# Side-chain choices in a nanobody against a gamma carbonic anhydrase family protein

The target is a bacterial protein of the gamma carbonic anhydrase family. The binding site combines a helix near its C-terminus, which bears both charged and nonpolar side chains, with neighboring strands and loops.

Target sequence: MTETDRDPISGDNASDLRIGESFHRHENWYHAGSATIVGDVHLGAECSIWYGAVLRGDDARITLGERVNVQDLCMVHADPDKPLTIGDDVTIGHGAVIHCVKVGSNTLIGMGSVLLEDVVVGDDCLIAAGAVVPPGSDIPDGSLVVGVPGKVVRKVTEEEKISFIKSAKKYADNAREFHQRYGSRS

Starting nanobody (VHH) sequence: QVQLQESGGGLVQPGGSLRLSCAASGFTFDGSLLSWVRQAPGEGREWVSSIDADTGDTYYADSVKGRFTIARDNVKNTLYLLMDSLKSDDTAVYYCAKVVYDEDLQESHYYWGQGTQVTVSS

The predicted pose of the binder on its target:
Amino acid sequence: MTETDRDPISGDNASDLRIGESFHRHENWYHAGSATIVGDVHLGAECSIWYGAVLRGDDARITLGERVNVQDLCMVHADPDKPLTIGDDVTIGHGAVIHCVKVGSNTLIGMGSVLLEDVVVGDDCLIAAGAVVPPGSDIPDGSLVVGVPGKVVRKVTEEEKISFIKSAKKYADNAREFHQRYGSRS
Amino acid sequence: QVQLQESGGGLVQPGGSLRLSCAASGFTFDGSLLSWVRQAPGEGREWVSSIDADTGDTYYADSVKGRFTIARDNVKNTLYLLMDSLKSDDTAVYYCAKVVYDEDLQESHYYWGQGTQVTVSS
Repeated sequence: MTETDRDPISGDNASDLRIGESFHRHENWYHAGSATIVGDVHLGAECSIWYGAVLRGDDARITLGERVNVQDLCMVHADPDKPLTIGDDVTIGHGAVIHCVKVGSNTLIGMGSVLLEDVVVGDDCLIAAGAVVPPGSDIPDGSLVVGVPGKVVRKVTEEEKISFIKSAKKYADNAREFHQRYGSRS
Repeated sequence: QVQLQESGGGLVQPGGSLRLSCAASGFTFDGSLLSWVRQAPGEGREWVSSIDADTGDTYYADSVKGRFTIARDNVKNTLYLLMDSLKSDDTAVYYCAKVVYDEDLQESHYYWGQGTQVTVSS
């Protein structure tokens, strides 16, 4: 067997680099080796904390329900005396900043979005990518929030709610697969 | 090119049954939700039922639960809605839809059929 433009026997195929890929199980949830989790942080079953994500419960408790995925480069922090709760089946997209007091269950937080202090997000919500939700906002269940400043623009459809459940399950399965591939053998 | 075509609508008496079909071309069902949505005269669209193309899990609006059955045939690339115990309130144009959630953009994309009329005469 030969590669295009290549010697038949070569270890020079560096297209599959693996640097910083480790992915570990801790009790009943998973995390990348590069994740940082500090302080009073509680995670439910099948949660996954991905590459470069930071959860800081050093000022107040952070509690995640079951099957929550905190994707690459997310920042999650609670203000003093203001514990943060995140429900079940929540997807927190790449690079999101979660600095609020509540995110309800079956909610999808779009990549690069920002939830500022004292924000409350209900169940079955979609926070669009790049949205910035202003301090103190109280987002009702089933809301789609768009823009800067973030505003509720419509209700989430039933199909969207189903998609959020699928996303949470997909990431739970992905975490298990990544652990099998890049973690310690069990 | 994604194309969806509904058929099987018609006039039926209360208590009757109909079977709607939605033939798909230009795509496979995998990776999507397949849905039936209806629109009565002068009203907005109302979600009726969905099926997960990958898992086969089904979902129903309360108004049709126990009376309607959603199904798919992957060999024929066809979505079905079996409607039993029809009521006058079920009169509407019925649309099938393919719903694809784009995880990278974190938004849903909808592909709609042209609709088929169901009329339940009282």

Numbering runs sequentially along each chain, without an antibody numbering scheme. All structures and binding effects are computed, and none has been tested experimentally.

In the starting model, the nanobody's three binding loops (CDR1, CDR2 and CDR3) and its framework residue Trp47 meet the target helix between Glu158 and Ser167. CDR3 also reaches target Leu108 and Gly110. Each variant is compared with the template, the best design so far, which is initially the starting nanobody.

## 1. S35E

The S35E mutation in CDR1 is expected to reduce affinity. Binder Ser35 forms a hydrogen bond with target Glu159, whereas the glutamate variant has no reliably modeled binding mode. A longer, negatively charged side chain probably both forfeits that bond and repels the target carboxylate. The template keeps serine.

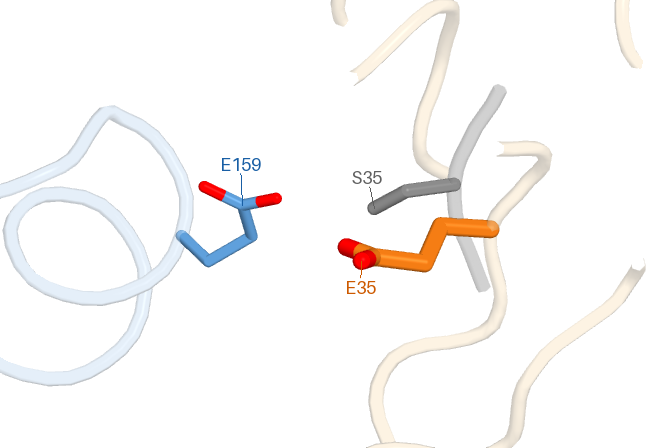
S35E beside target Glu159, with the old side chain in gray, the new one in orange and the target in blue. Dashes in these pictures mark polar contacts in a single prediction; a bond that most other predictions lack is treated as absent in the text.

## 2. Y101F

With Y101F in CDR3, predicted binding is much stronger. Binder Tyr101 rests against target Leu108 and Ser163; phenylalanine keeps those contacts and adds target Leu126 and Phe164. The side chains differ only by a hydroxyl group, which is costly to bury without a hydrogen-bond partner. Removing it plausibly lets the ring settle into this largely hydrophobic patch between helix and strands. This variant becomes the template.

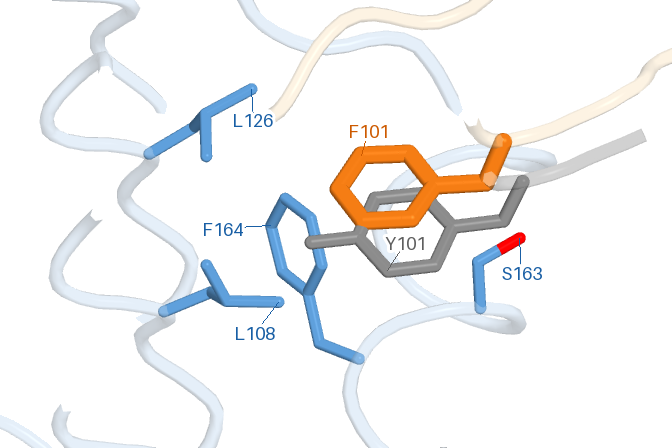
Y101F among target Leu108, Leu126, Ser163 and Phe164.

## 3. S35Y

The S35Y variant ranks far lower and is set aside. In the template, Ser35 lies against target Glu159 and hydrogen-bonds to it, but with tyrosine the nanobody cannot be placed with confidence. Although tyrosine also has a hydroxyl, its ring probably needs more room than this position offers.

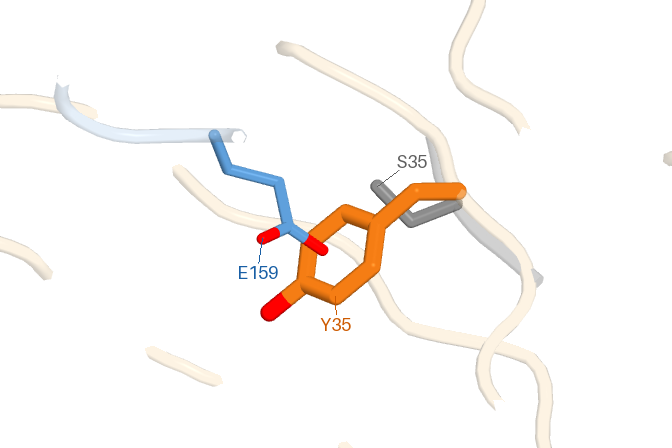
S35Y superimposed on the template's pose, near target Glu159.

## 4. S32N

Predicted binding is essentially unchanged by S32N in CDR1. Serine and asparagine alike only graze target Lys166, suggesting that this position lies at the rim of the interface. A contact appears elsewhere, between binder Asp104 and target Met111, without a clear benefit. Ser32 stays in the template.

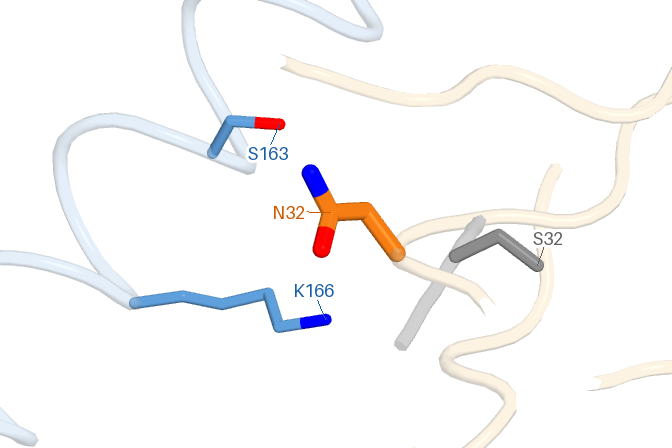
S32N with target Ser163 and Lys166.

## 5. S35G

The predicted effect of S35G is strongly negative. Glycine removes the hydroxyl that bonds to target Glu159, and no dependable complex emerges. Crowding cannot explain this result, so together with the glutamate and tyrosine variants it suggests a need for both small size and a hydrogen-bond donor. Serine is retained.

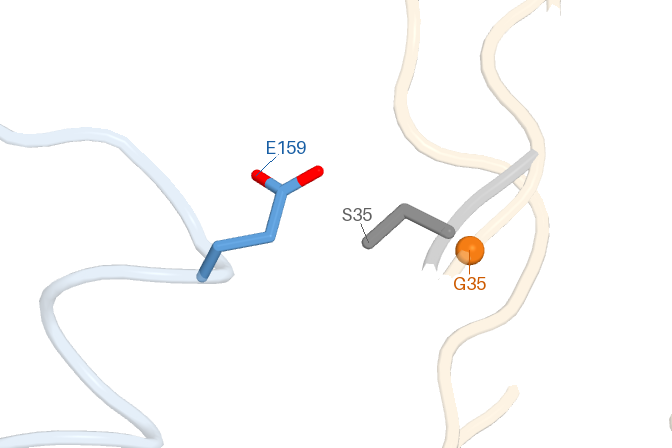
S35G overlaid on the template's pose, beside target Glu159.

## 6. L33R

L33R, in CDR1, is expected to reduce affinity sharply. Binder Leu33 sits against target Glu159 and Ile162, while the arginine variant's placement is uncertain. A positive charge might seem well suited to a nearby glutamate, but leucine probably serves to cover the isoleucine and the carbon portion of that glutamate. A long, charged side chain would do this poorly, and the template keeps leucine.

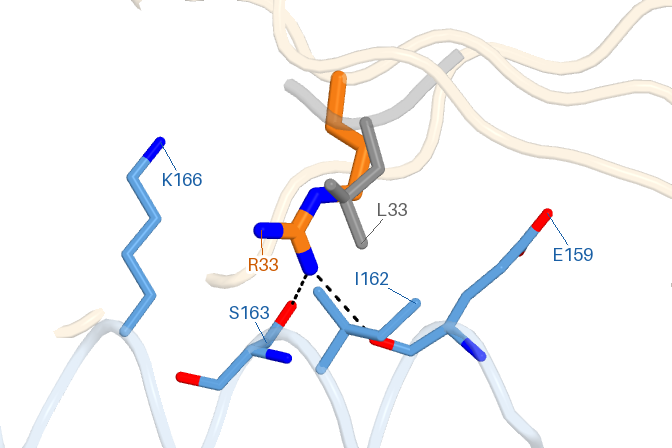
L33R with target Glu159, Ile162, Ser163 and Lys166.

## 7. Y110N

Predicted binding is weaker with Y110N in CDR3. Binder Tyr110 hydrogen-bonds to target Thr157 and Glu159 and also leans against the latter. Asparagine is polar but apparently too short to reach them, and makes no persistent contact. Packing is also lost between binder Ser35 and target Glu159, and between binder Ser108 and target Glu160, so the ring may help seat neighboring residues. Tyrosine remains.

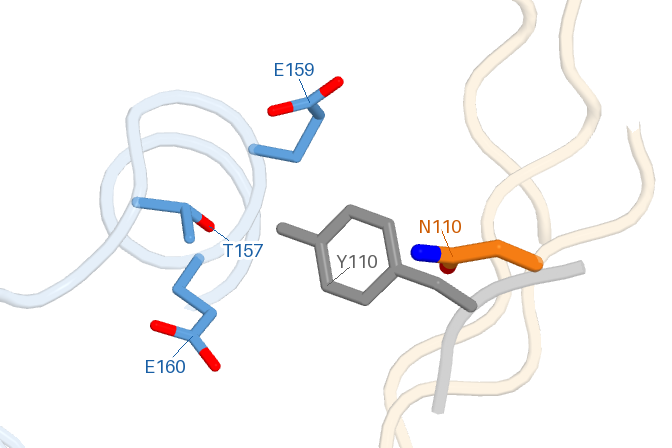
Y110N near target Thr157, Glu159 and Glu160.

## 8. L33Y

The L33Y variant ranks far below the template and is dropped. Leucine's fit against target Glu159 and Ile162 gives way to a complex too uncertain to interpret. Tyrosine offers ample nonpolar surface, but its broad, rigid ring and polar tip may not suit a space that accommodates a branched aliphatic group.

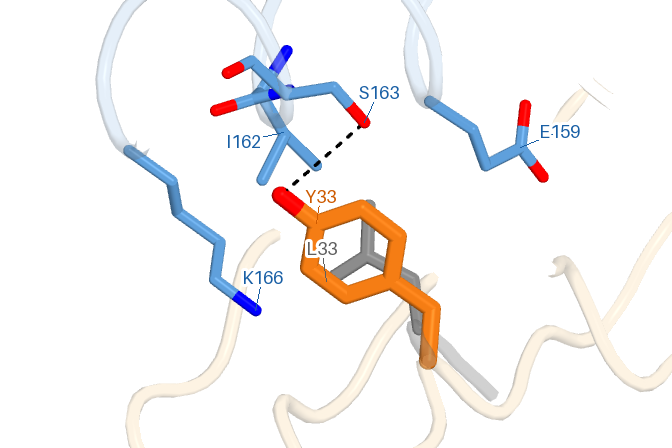
L33Y alongside target Glu159, Ile162, Ser163 and Lys166.

## 9. D104R

Reversing a CDR3 charge with D104R has a neutral predicted effect. Binder Asp104 only brushes target Met111, and arginine finds no lasting partner. Tolerance of either charge suggests a side chain that mostly faces solvent. The template is unchanged.

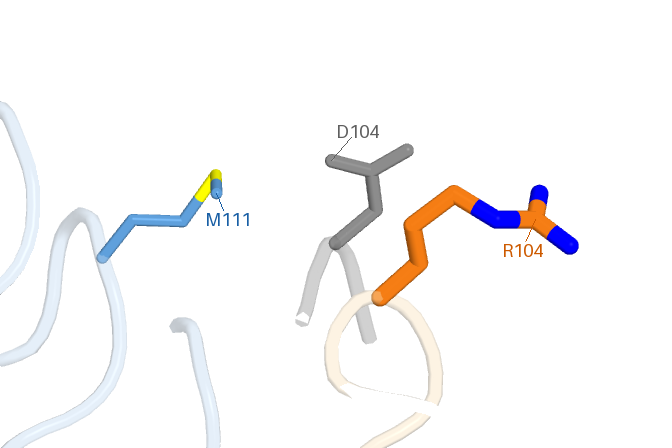
D104R near target Met111.

## 10. Y59H

With Y59H in CDR2, the variant ranks about level with the template. Histidine lies against target Ile162 just as tyrosine does, so a smaller, more polar ring appears sufficient to cover this part of the helix. With no clear gain, binder Tyr59 is kept.

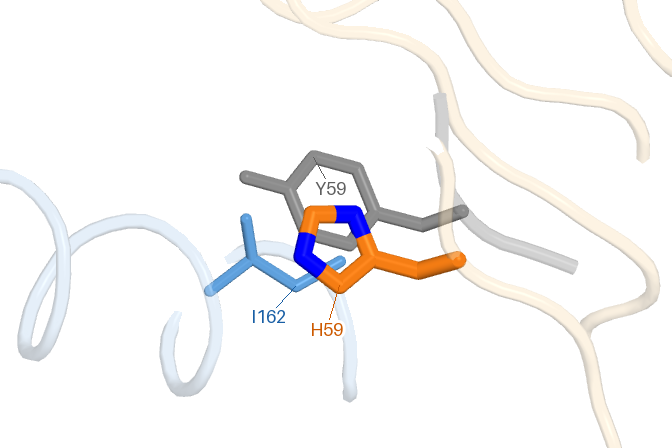
Y59H beside target Ile162.

## 11. Q106A

The CDR3 mutation Q106A is expected to enhance affinity greatly. Binder Gln106 contacts target Leu108, Gly110 and Ala129, whereas alanine nestles against target Leu126 and Ala128. Binder Asp104 also comes to rest on target Met111.

A methyl group plausibly lets the loop fit closely against this mostly nonpolar surface without burying a polar amide. The variant becomes the template, which now carries Y101F/Q106A.

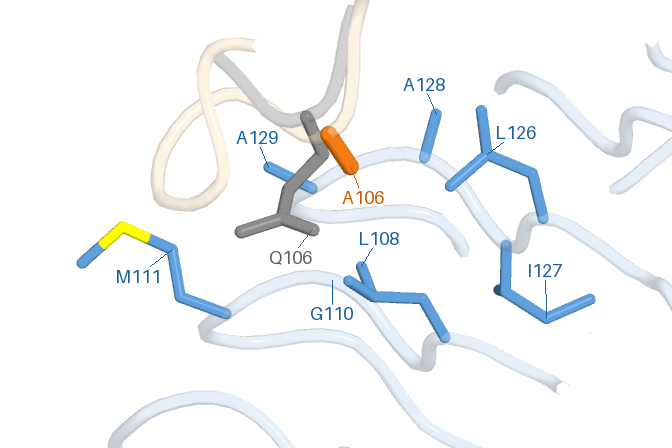
Q106A with surrounding target residues, including Leu108, Gly110, Met111, Leu126, Ala128 and Ala129.

## 12. S35Y

On the Y101F/Q106A template, S35Y has a strongly negative predicted effect. The serine's hydrogen bond to target Glu159 disappears, and the nanobody adopts a different pose in which its Tyr35 makes only glancing contact with target Val146. The improved CDR3 apparently cannot compensate for a bulky residue here, and the mutation is not carried forward.

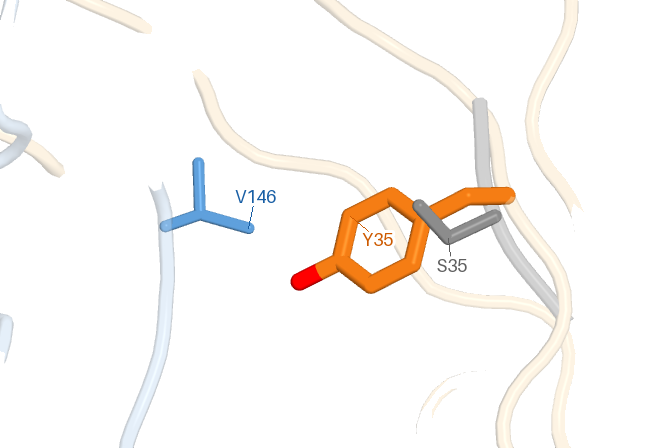
S35Y near target Val146, with the template nanobody superimposed on the variant's pose.

## 13. S32R

S32R leaves predicted affinity about where it was. Serine's marginal contact with target Lys166 is lost, and arginine forms no stable replacement, while binder Glu103 gains contact with target Ser167. As with asparagine, the result suggests that binder position 32 contributes little. The template keeps serine.

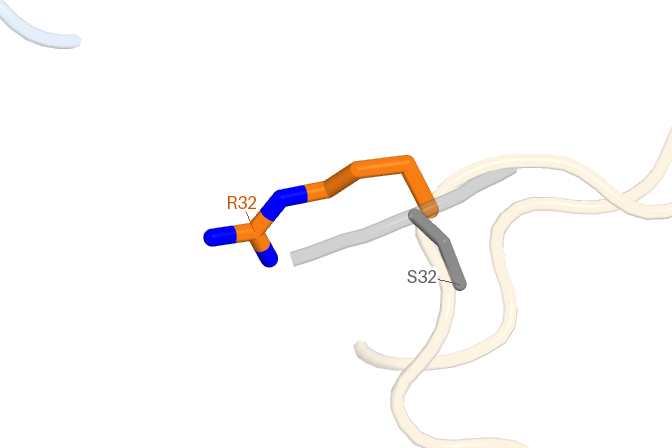
S32R, with no target residue close enough to be drawn.

## 14. L33K

Predicted binding is far weaker for L33K. Where leucine covers target Glu159 and Ile162, lysine yields no trustworthy docking arrangement. Arginine, tyrosine and lysine all extend farther than leucine and end in polar groups, so the likely preference is for a compact hydrophobic side chain. Binder Leu33 stays.

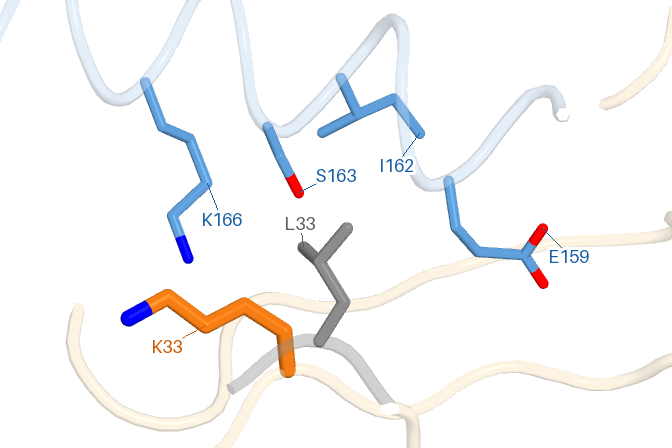
L33K placed on the template's pose, with target Glu159, Ile162, Ser163 and Lys166.

## 15. A106M

The A106M variant ranks lower than the template. Methionine preserves alanine's contacts with target Leu126 and Ala128 and adds target Leu108, Gly110 and Ala129, but binder Asp104 loses its packing against target Met111. Touching more of the target therefore need not improve a design. Like glutamine, the longer side chain may prop the loop away from its preferred position, which would mean that size matters here even without a polar group. Alanine is retained.

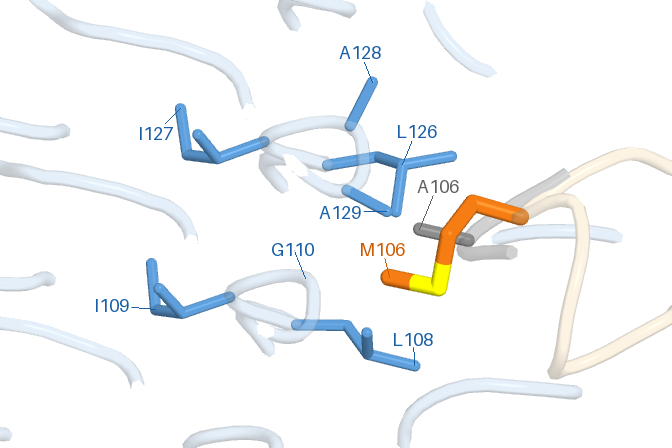
A106M among target residues including Leu108, Gly110, Leu126, Ala128 and Ala129.

## 16. E103L

E103L, in CDR3, makes no appreciable difference to predicted binding. Binder Glu103 forms a salt bridge with target Lys170; leucine instead lies against target Ser167, and binder Phe101 gains contact with target Glu160. The new packing may offset the lost charge pair, or the salt bridge may be worth little in competition with water. Glutamate stays in the template.

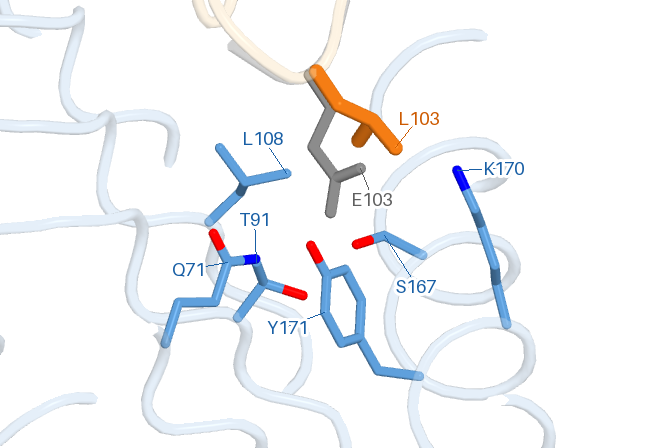
E103L with nearby target residues, including Ser167, Lys170 and Tyr171.

## The resulting design

The best design is Y101F/Q106A, which ranks far higher than the starting nanobody and has a confidently modeled interface.

Final sequence: QVQLQESGGGLVQPGGSLRLSCAASGFTFDGSLLSWVRQAPGEGREWVSSIDADTGDTYYADSVKGRFTIARDNVKNTLYLLMDSLKSDDTAVYYCAKVVFDEDLAESHYYWGQGTQVTVSS

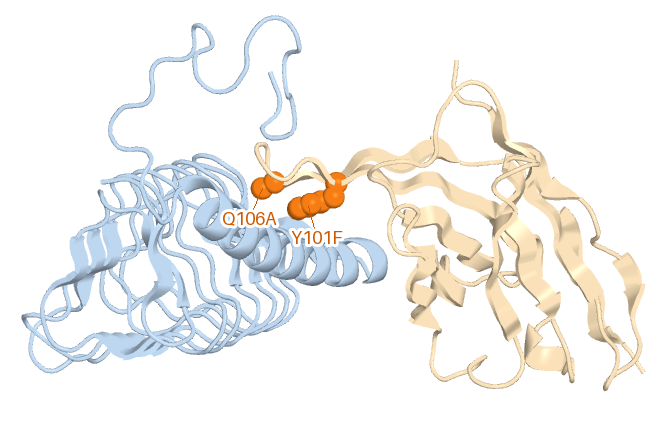
The whole complex, with the target in pale blue, the nanobody in pale orange and the Y101F/Q106A side chains as orange spheres.

## What this target wants from a binder

The predictions favor a close fit around target Glu159 and Ile162. On the binder, this calls for a small hydrogen-bond donor, serine, at position 35; a compact aliphatic side chain, leucine, at 33; and tyrosine at 110, long enough to bond with target Thr157 and Glu159. Binder Trp47 and Val99 add packing, and binder Asp52 pairs with target Lys166, although no variant tests their importance.

At the nonpolar patch formed by target Leu108, Leu126, Ala128 and Phe164, the models prefer a ring without a hydroxyl at binder position 101 and a small methyl side chain at 106. Binder positions 32, 59, 103 and 104 tolerate the substitutions tried, without benefiting from them.

The changes to avoid, by these predictions, are charge or extra bulk at binder positions 33 and 35, loss of the hydroxyl at 35, a short side chain at 110 and a long one at 106.